The target was an alkylated DNA repair protein from Alphaproteobacteria.

Target sequence: MAFPEAISADKATPLMSHIQDKRLADLPAGAVLISEFVSSAREVELLEWVDRQHWRDDLRRRVQHYGWVYDYRARHVAADAYLGPLPLSLRAECDLIRALDLFGEQPSQIIVNEYEPGQGIAPHTDCVPCFGPVVASLSLGSPCEIVFGNKTSGAKVGCLLEPRSLLVLGGPARFEWTHAIPARKSDVVEGVRTARKRRVSLTYRTVLAG

Starting minibinder sequence: SLEDLLHALDVAERVAAEVFGPGRFDPEAVAKLRRDMRELAKSKTPEQAAARRDRIVREFVEFARGTMREIRAQ

Backbone model:
């Protein structure tokens, strides 16, 4: 267990568990949601920065790759896929991830994903031989539901990803569960069906095949 | 930026307190980090600001990681 008693979803404080339960079931073991990981001002800075960068749109959604290219077709990271060090403009959150000792090492890859209303990502587990035992995703812009699926039991758990939150996946959540963004135009937010707007995520991983 | 560093320290304190209980971070070390971060805003040149920022980030990361590892070892 990457975080046996420190930052495990199954060991979250009563307040965090209560907040998660308002709209969604408890997170899978090994998942932690850290609210307000970045400030509102930093969120604006990040969104402005990423929107000045080049977007690839060879998927159903737009993406940017930093550190290492991930080959979605081959489902691996090639040895020569290195892109250089992560951008300085994105380093503050990597430093905080390191300060919280979530990964054991600093992240070496960042993938930026854009989700317009109706766009999603199919159920998956991040490539196990490619990336370390912990992955994290920062949510910016619109809130959006993520759905976890247990690979063995078929159990489903939904969780609302609020703006400026960091979702951290280790242990069972990293290895025994899939996660997906349903391709929907709305989610239930605090009991009210709410239209999605544009969401941007920054996904942090440590590349193992490098 | 300075505001990002102050926010990052607030997040680290909150996570430590909520998961492990209050008082896990040494209050004198936290106060020193906050003072150093605020002194960054008083830098006279970009080079001085960059040097101070780099040192403060290193100190913050080493302090917070060390504290988290000590807590987990208990």
């Amino acid at each position: 267990m990457a975080f046996p008693e420190a930052i495990s979803a199954d060991k979250a404080t009563p307040l965090m568990s209560h907040i998660q339960d308002k709209r969604l079931a408890d997170l899978p073991a090994g998942a932690v949601l850290i609210s307000e990981f970045v400030s509102s001002a930093r969120e604006v800075e990040l969104l402005e920065w990423v929107d000045r960068q080049h977007w690839r749109d060879d998927l159903r959604r737009r993406v940017q790759h930093y550190g290492w290219v991930y080959d979605y077709r081959a489902r691996h990271v090639a040895a020569d896929a290195y892109l250089g060090p992560l951008p300085l403009s994105l380093r503050a959150e990597c430093d905080l991830i390191r300060a919280l000792d979530l990964f054991g090492e600093q992240p070496s890859q960042i993938i930026v994903n854009e989700y317009e209303p109706g766009q999603g990502i199919a159920p998956h587990t991040d490539c196990v031989p490619c990336f370390g035992p912990v992955v994290a995703s920062l949510s910016l812009g619109s809130p959006c539901e993520i759905v976890f699926g247990n690979k063995t039991s078929g159990a489903k758990v939904g969780c609302l990803l609020e703006p400026r939150s960091l979702l951290v996946l280790g242990g069972p959540a990293r290895f025994e569960w899939t996660h997906a963004i349903p391709a929907r135009k709305s989610d239930v937010v605090e009991g009210v069906r709410t239209a999605r707007k544009r969401r941007v995520s920054l996904t942090y991983r440590t590349v193992l095949a490098g | 930026s300075l505001e990002d560093l102050l926010h990052a320290l607030d997040v680290a304190e909150r996570v430590a307190a909520e998961v492990f209980g209050p008082g896990r971070f040494d209050p004198e070390a936290v106060a020193k980090l906050r003072r150093d971060m605020r002194e960054l805003a008083k830098s006279k040149t970009p080079e001085q600001a960059a040097a101070r920022r780099d040192r403060i980030v290193r100190e913050f990361v080493e302090f917070a990681r060390g504290t988290m590892r000590e807590i987990r070892a208990q």

All structures and binding outcomes described here were computed predictions, and none was measured in an experiment.

## Candidate 1: F20R

With the starting design as the reference, F20R in binder helix 1 gave a large predicted loss of binding. F20 had made no stable contact with the target, yet the arginine variant could not be placed reliably. No lost contact explained this, although the charge may have disturbed packing that the ring provided.

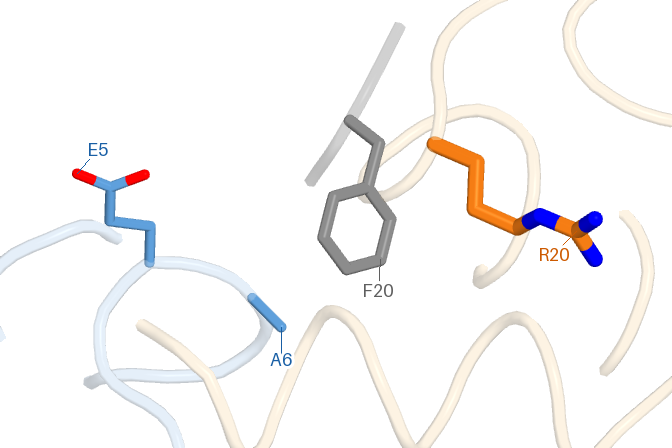
F20R overlaid on the reference pose, with the old side chain in gray, the new one in orange, and target residues E5 and A6 in blue. The close-ups each come from a single predicted structure, whose polar contacts are dashed; the text follows the consensus of the predictions, so the two can differ.

## Candidate 2: T67V

The helix 3 mutation T67V was predicted to weaken binding greatly. It exchanged a hydroxyl for a methyl group at a position with no lasting target contact, and the binding arrangement became uncertain. The contacts offered no explanation.

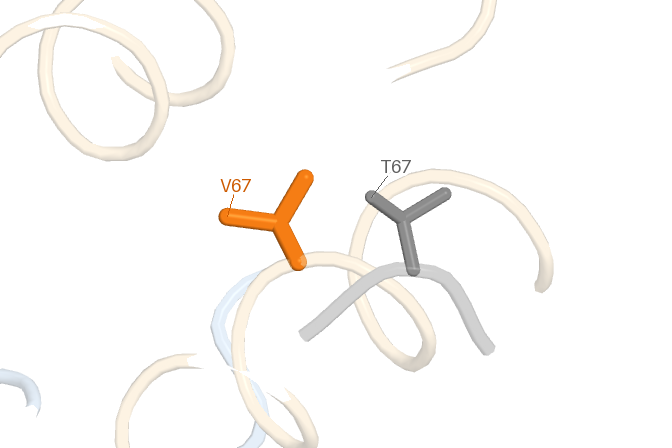
T67V overlaid on the reference pose, with no target residue near enough to draw.

## Candidate 3: V15D

V15D, in helix 1, produced a large predicted loss. The valine had rested against target I34 and L100, whereas the aspartate variant had no dependable pose. Burying a carboxylate between these nonpolar side chains would probably strip away its water without supplying a polar partner.

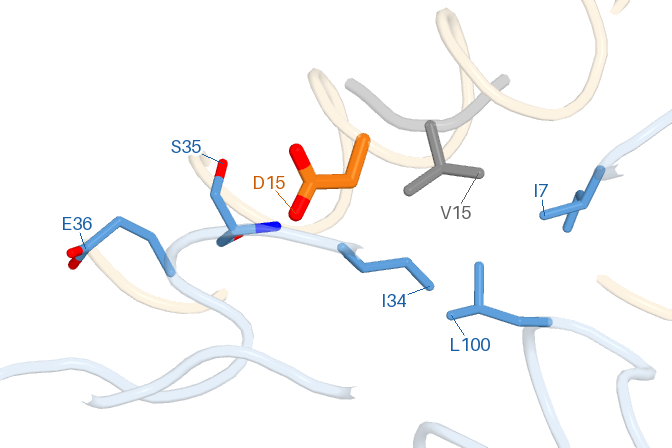
V15D overlaid on the reference pose, near target I7, I34, S35, E36 and L100.

## Candidate 4: V11H

Also in helix 1, V11H was predicted to weaken binding sharply. V11 had sat against target F37 and L96, and with histidine no convincing complex emerged. A larger, polar ring was probably a poor match for this hydrophobic patch. The starting design remained the reference.

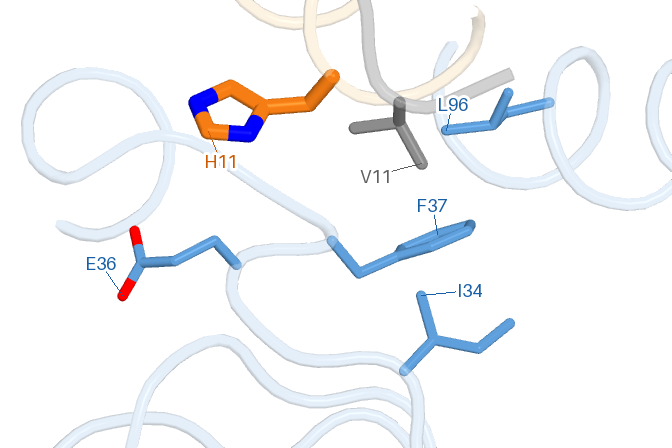
V11H overlaid on the reference pose, near target I34, E36, F37 and L96.

## Candidate 5: A16I

A16I, in helix 1, brought a large predicted gain and became the reference. Neither alanine nor isoleucine touched the target consistently, but the binder shifted its pose. Binder R14 gained a hydrogen bond to target S35, and binder V19 gained both packing and a backbone hydrogen bond with target H18. The salt bridge from binder R72 to target D101 was lost.

The benefit therefore appeared indirect. The bulkier hydrophobic side chain may have adjusted the binder's own packing and so presented helix 1 more favorably.

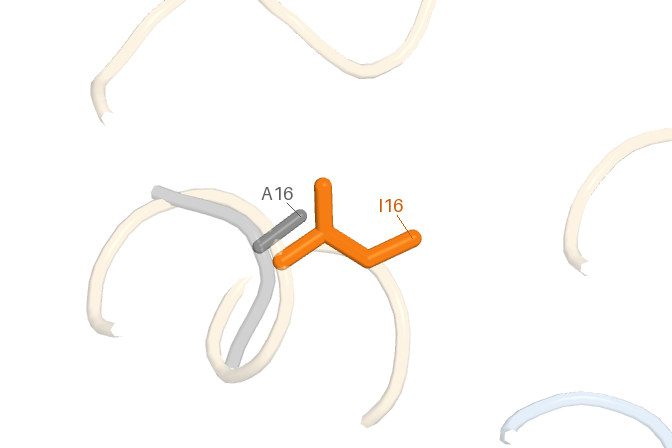
A16I with the old binder overlaid on the new pose and no target residue near enough to draw.

## Candidate 6: A64L

Adding A64L in helix 3 to the new reference led to a large predicted loss. Alanine had contacted target A99, and leucine reached L100 as well. However, binder V15 and M68 both lost their packing against L100, and binder R69 lost its salt bridge to target D101. Leucine seemed to win its contact by crowding out its neighbors.

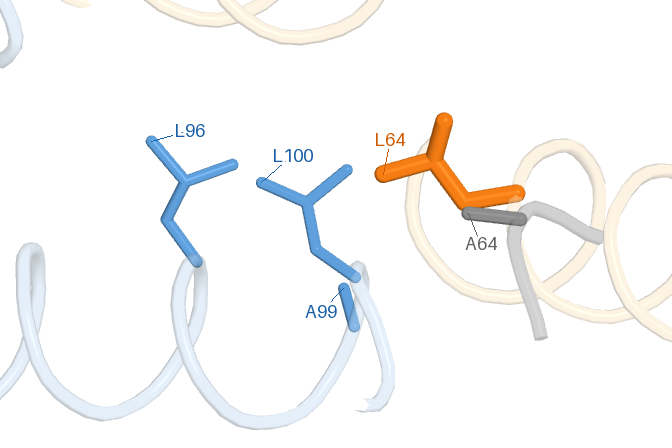
A64L beside target L96, A99 and L100.

## Candidate 7: A8L

The same substitution in helix 1, A8L, was predicted to weaken binding substantially. Leucine lay against target L96, as alanine had, and found no new partner. On helix 3, binder M68 parted from target L100, and the salt bridge from binder R69 to target D101 broke. Extra bulk at this close approach may have unsettled the other helix.

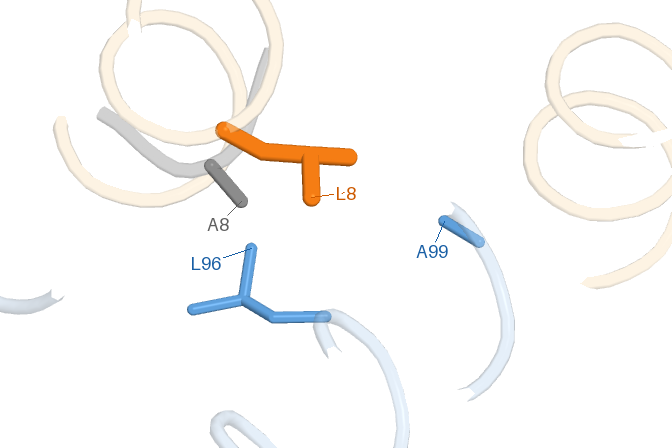
A8L beside target L96 and A99.

## Candidate 8: R53D

Reversing a charge in helix 3 with R53D caused a large predicted loss. In the reference, R53 formed a salt bridge with target D95. Aspartate kept no stable target contact and was probably repelled by that acidic residue. The contacts of binder M68 with target L100 and binder R69 with target D101 again disappeared.

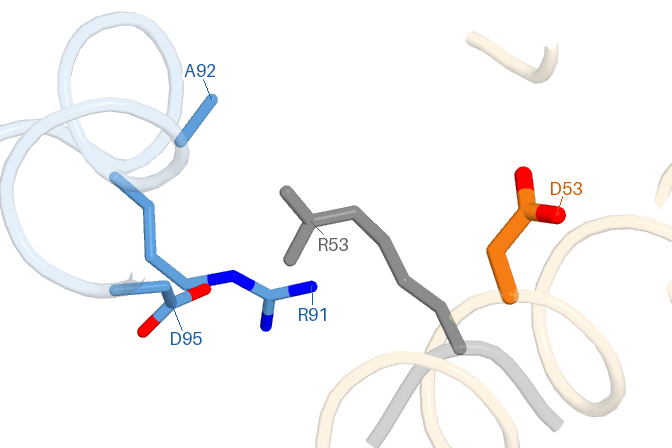
R53D beside target R91, A92 and D95.

## Candidate 9: A12K

A12K, in helix 1, was predicted to weaken binding severely. Alanine had only grazed target L96 and L100, and the lysine variant could not be positioned with confidence. A long, charged side chain probably found neither room nor a polar partner beside these leucines. The reference still carried A16I alone.

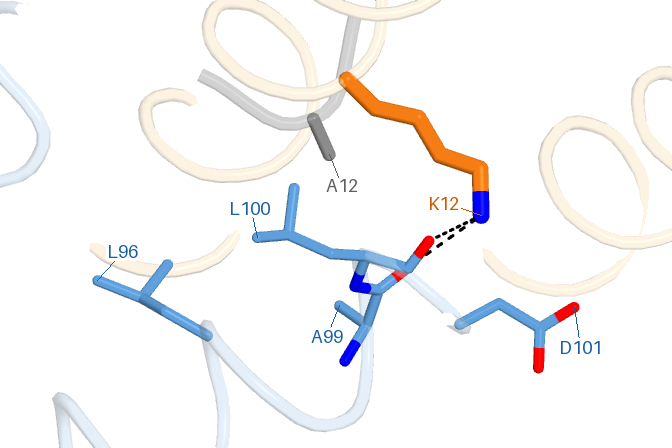
A12K beside target L96, A99, L100 and D101.

## Candidate 10: V19L

V19L, in helix 1, was predicted to strengthen binding, making A16I+V19L the reference. Leucine preserved the backbone hydrogen bond to target H18 but gave up valine's packing against target L15 and H18. Farther along the helix, binder H7 gained packing against target E36. The local contacts did not explain the gain, though a small adjustment of the helix may have contributed.

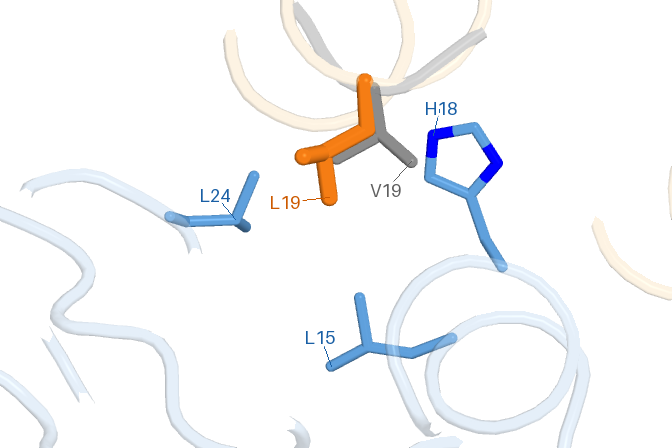
V19L beside target L15, H18 and L24.

## Candidate 11: D4R

Near the start of helix 1, D4R gave a predicted loss. Aspartate had lain against target R42, close to the like charge of target E45. Arginine kept the R42 contact, reached target A92 and formed a salt bridge with E45, but it placed its own positive charge beside R42.

Elsewhere, binder I16 gained packing against target L100, while binder H7 lost its packing against target E36. Binder R65 lost its backbone hydrogen bond to target A99 and its packing against target D101. The new repulsion and these losses apparently outweighed the added contacts.

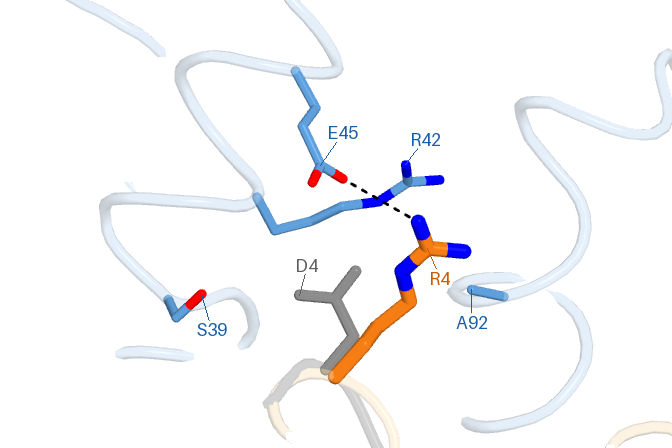
D4R beside target S39, R42, E45 and A92.

## Candidate 12: F20Y

F20Y added a hydroxyl to the ring in helix 1 and was predicted to weaken binding. In this reference, F20 leaned on target H18. Tyrosine retained that contact, reached target L15 and hydrogen bonded to the backbone of target P14.

Helix 3 changed partners too. Binder M68 gained contacts with target L15 and D101, and binder R72 replaced R69 in a salt bridge to D101. Binder R65 lost its packing against D101 and its hydrogen bond to the backbone of target G104. Accommodating the hydroxyl may have cost more there than it returned locally.

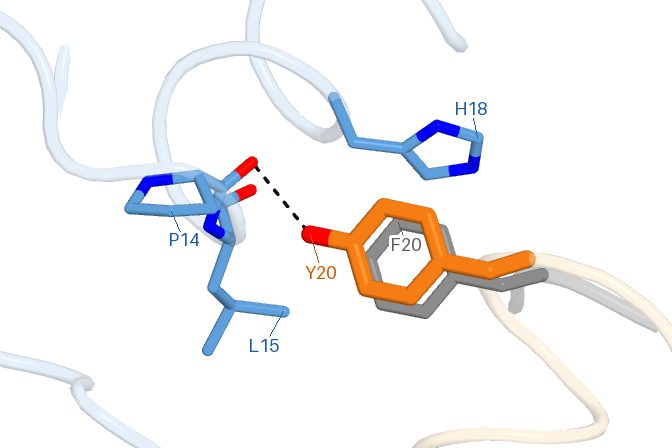
F20Y beside target P14, L15 and H18.

## Candidate 13: I16R

With I16R in helix 1 came a large predicted loss. Isoleucine had just brushed target L100, and arginine made no persistent target contact. Binder R14 gained a hydrogen bond to the backbone of target E36, and binder F20 reached target L15. However, binder L19, R65 and R72 lost their hydrogen bonds to target H18, G104 and A12, respectively. Together with A16I, this suggested that hydrophobic bulk at position 16 supported contacts made by other residues.

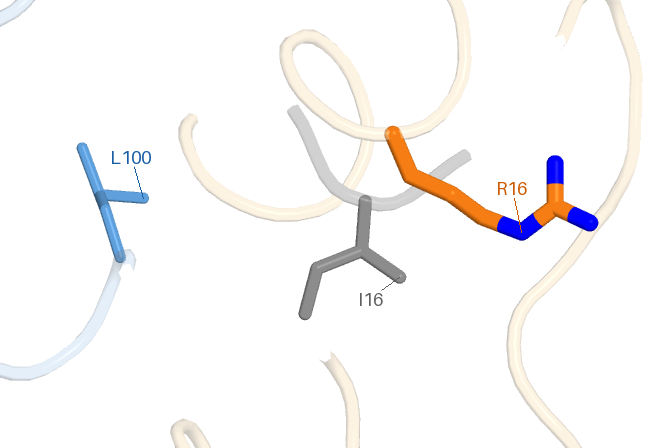
I16R beside target L100.

## Candidate 14: F20L

F20L, in helix 1, was predicted to weaken binding greatly. Leucine scarcely reached target H18, against which phenylalanine had rested, and binder L19 lost its backbone hydrogen bond to that histidine. New packing of binder R69 against target D101 and binder R72 against target A12 did not compensate. The results for arginine, tyrosine and leucine pointed to a preference for a nonpolar aromatic ring at position 20.

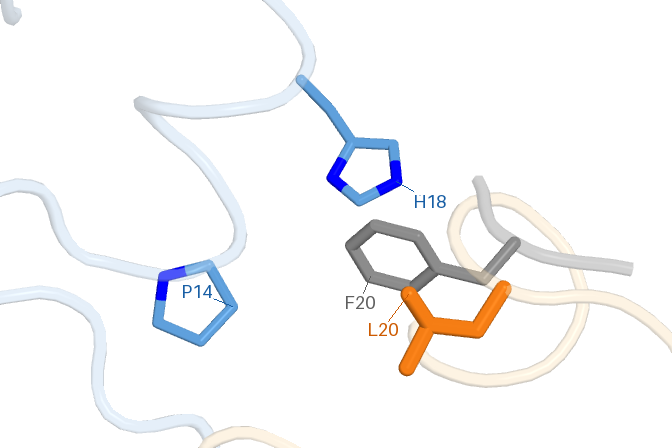
F20L beside target P14 and H18.

## Candidate 15: V15F

Enlarging a helix 1 side chain with V15F resulted in a large predicted loss. Valine had contacted target I34 and L100, whereas phenylalanine met target L15, V32, I34 and L102 in a shifted pose. Binder L19 and F20 gained packing against target L24 and L15, respectively, and binder R53 formed a salt bridge with target D95.

In exchange, binder D4 and H7 lost their packing against target R42 and E36, and binder L19 lost its hydrogen bond to target H18. The ring was probably too large to fit without displacing the helix.

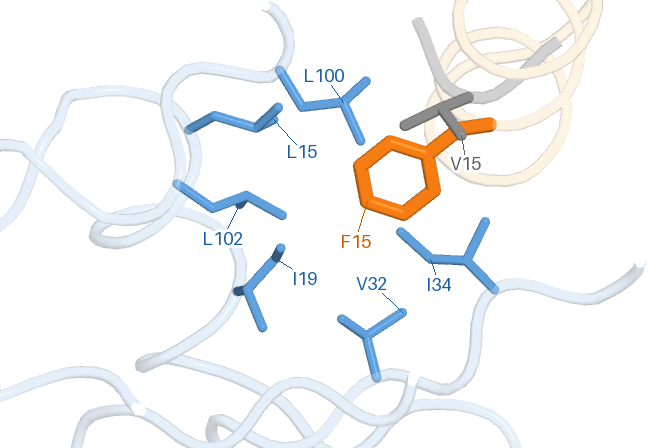
V15F beside target L15, I19, V32, I34, L100 and L102.

## The final design and the target's preferences

The best design was A16I+V19L, a large predicted gain over the start, with a confidently modelled interface.

Final sequence: SLEDLLHALDVAERVIAELFGPGRFDPEAVAKLRRDMRELAKSKTPEQAAARRDRIVREFVEFARGTMREIRAQ

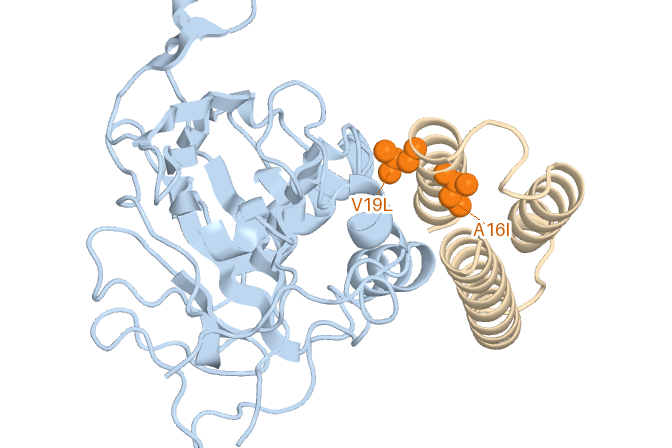
The final complex, with the target in pale blue, the binder in pale orange, and the side chains changed by A16I+V19L as orange spheres.

The predictions favored a closely fitted hydrophobic center, in which binder A8, V11 and V15 on helix 1 and F60, V61, A64 and M68 on helix 3 covered target I34, F37, L96, A99 and L100. Polar contacts bordered it: binder H7 and R14 hydrogen bonded to the target backbone at S35, E36 and S39, while binder R65 and R69 formed salt bridges with target D101.

Among the binder residues compared, the predictions preferred small alanines at 8, 12 and 64 and compact valines at 11 and 15. They also favored isoleucine at 16, leucine at 19 and phenylalanine at 20, with the latter two meeting target H18. Binder D4, R53 and T67 were better left unchanged, although R53 and T67 were not among the final contacts.

The changes to avoid were polar or charged groups in the hydrophobic center and added bulk where a small residue already fitted. Several candidates gained contacts at the mutated position yet were predicted to weaken binding, so a side chain had to be judged by its effect on the whole interface.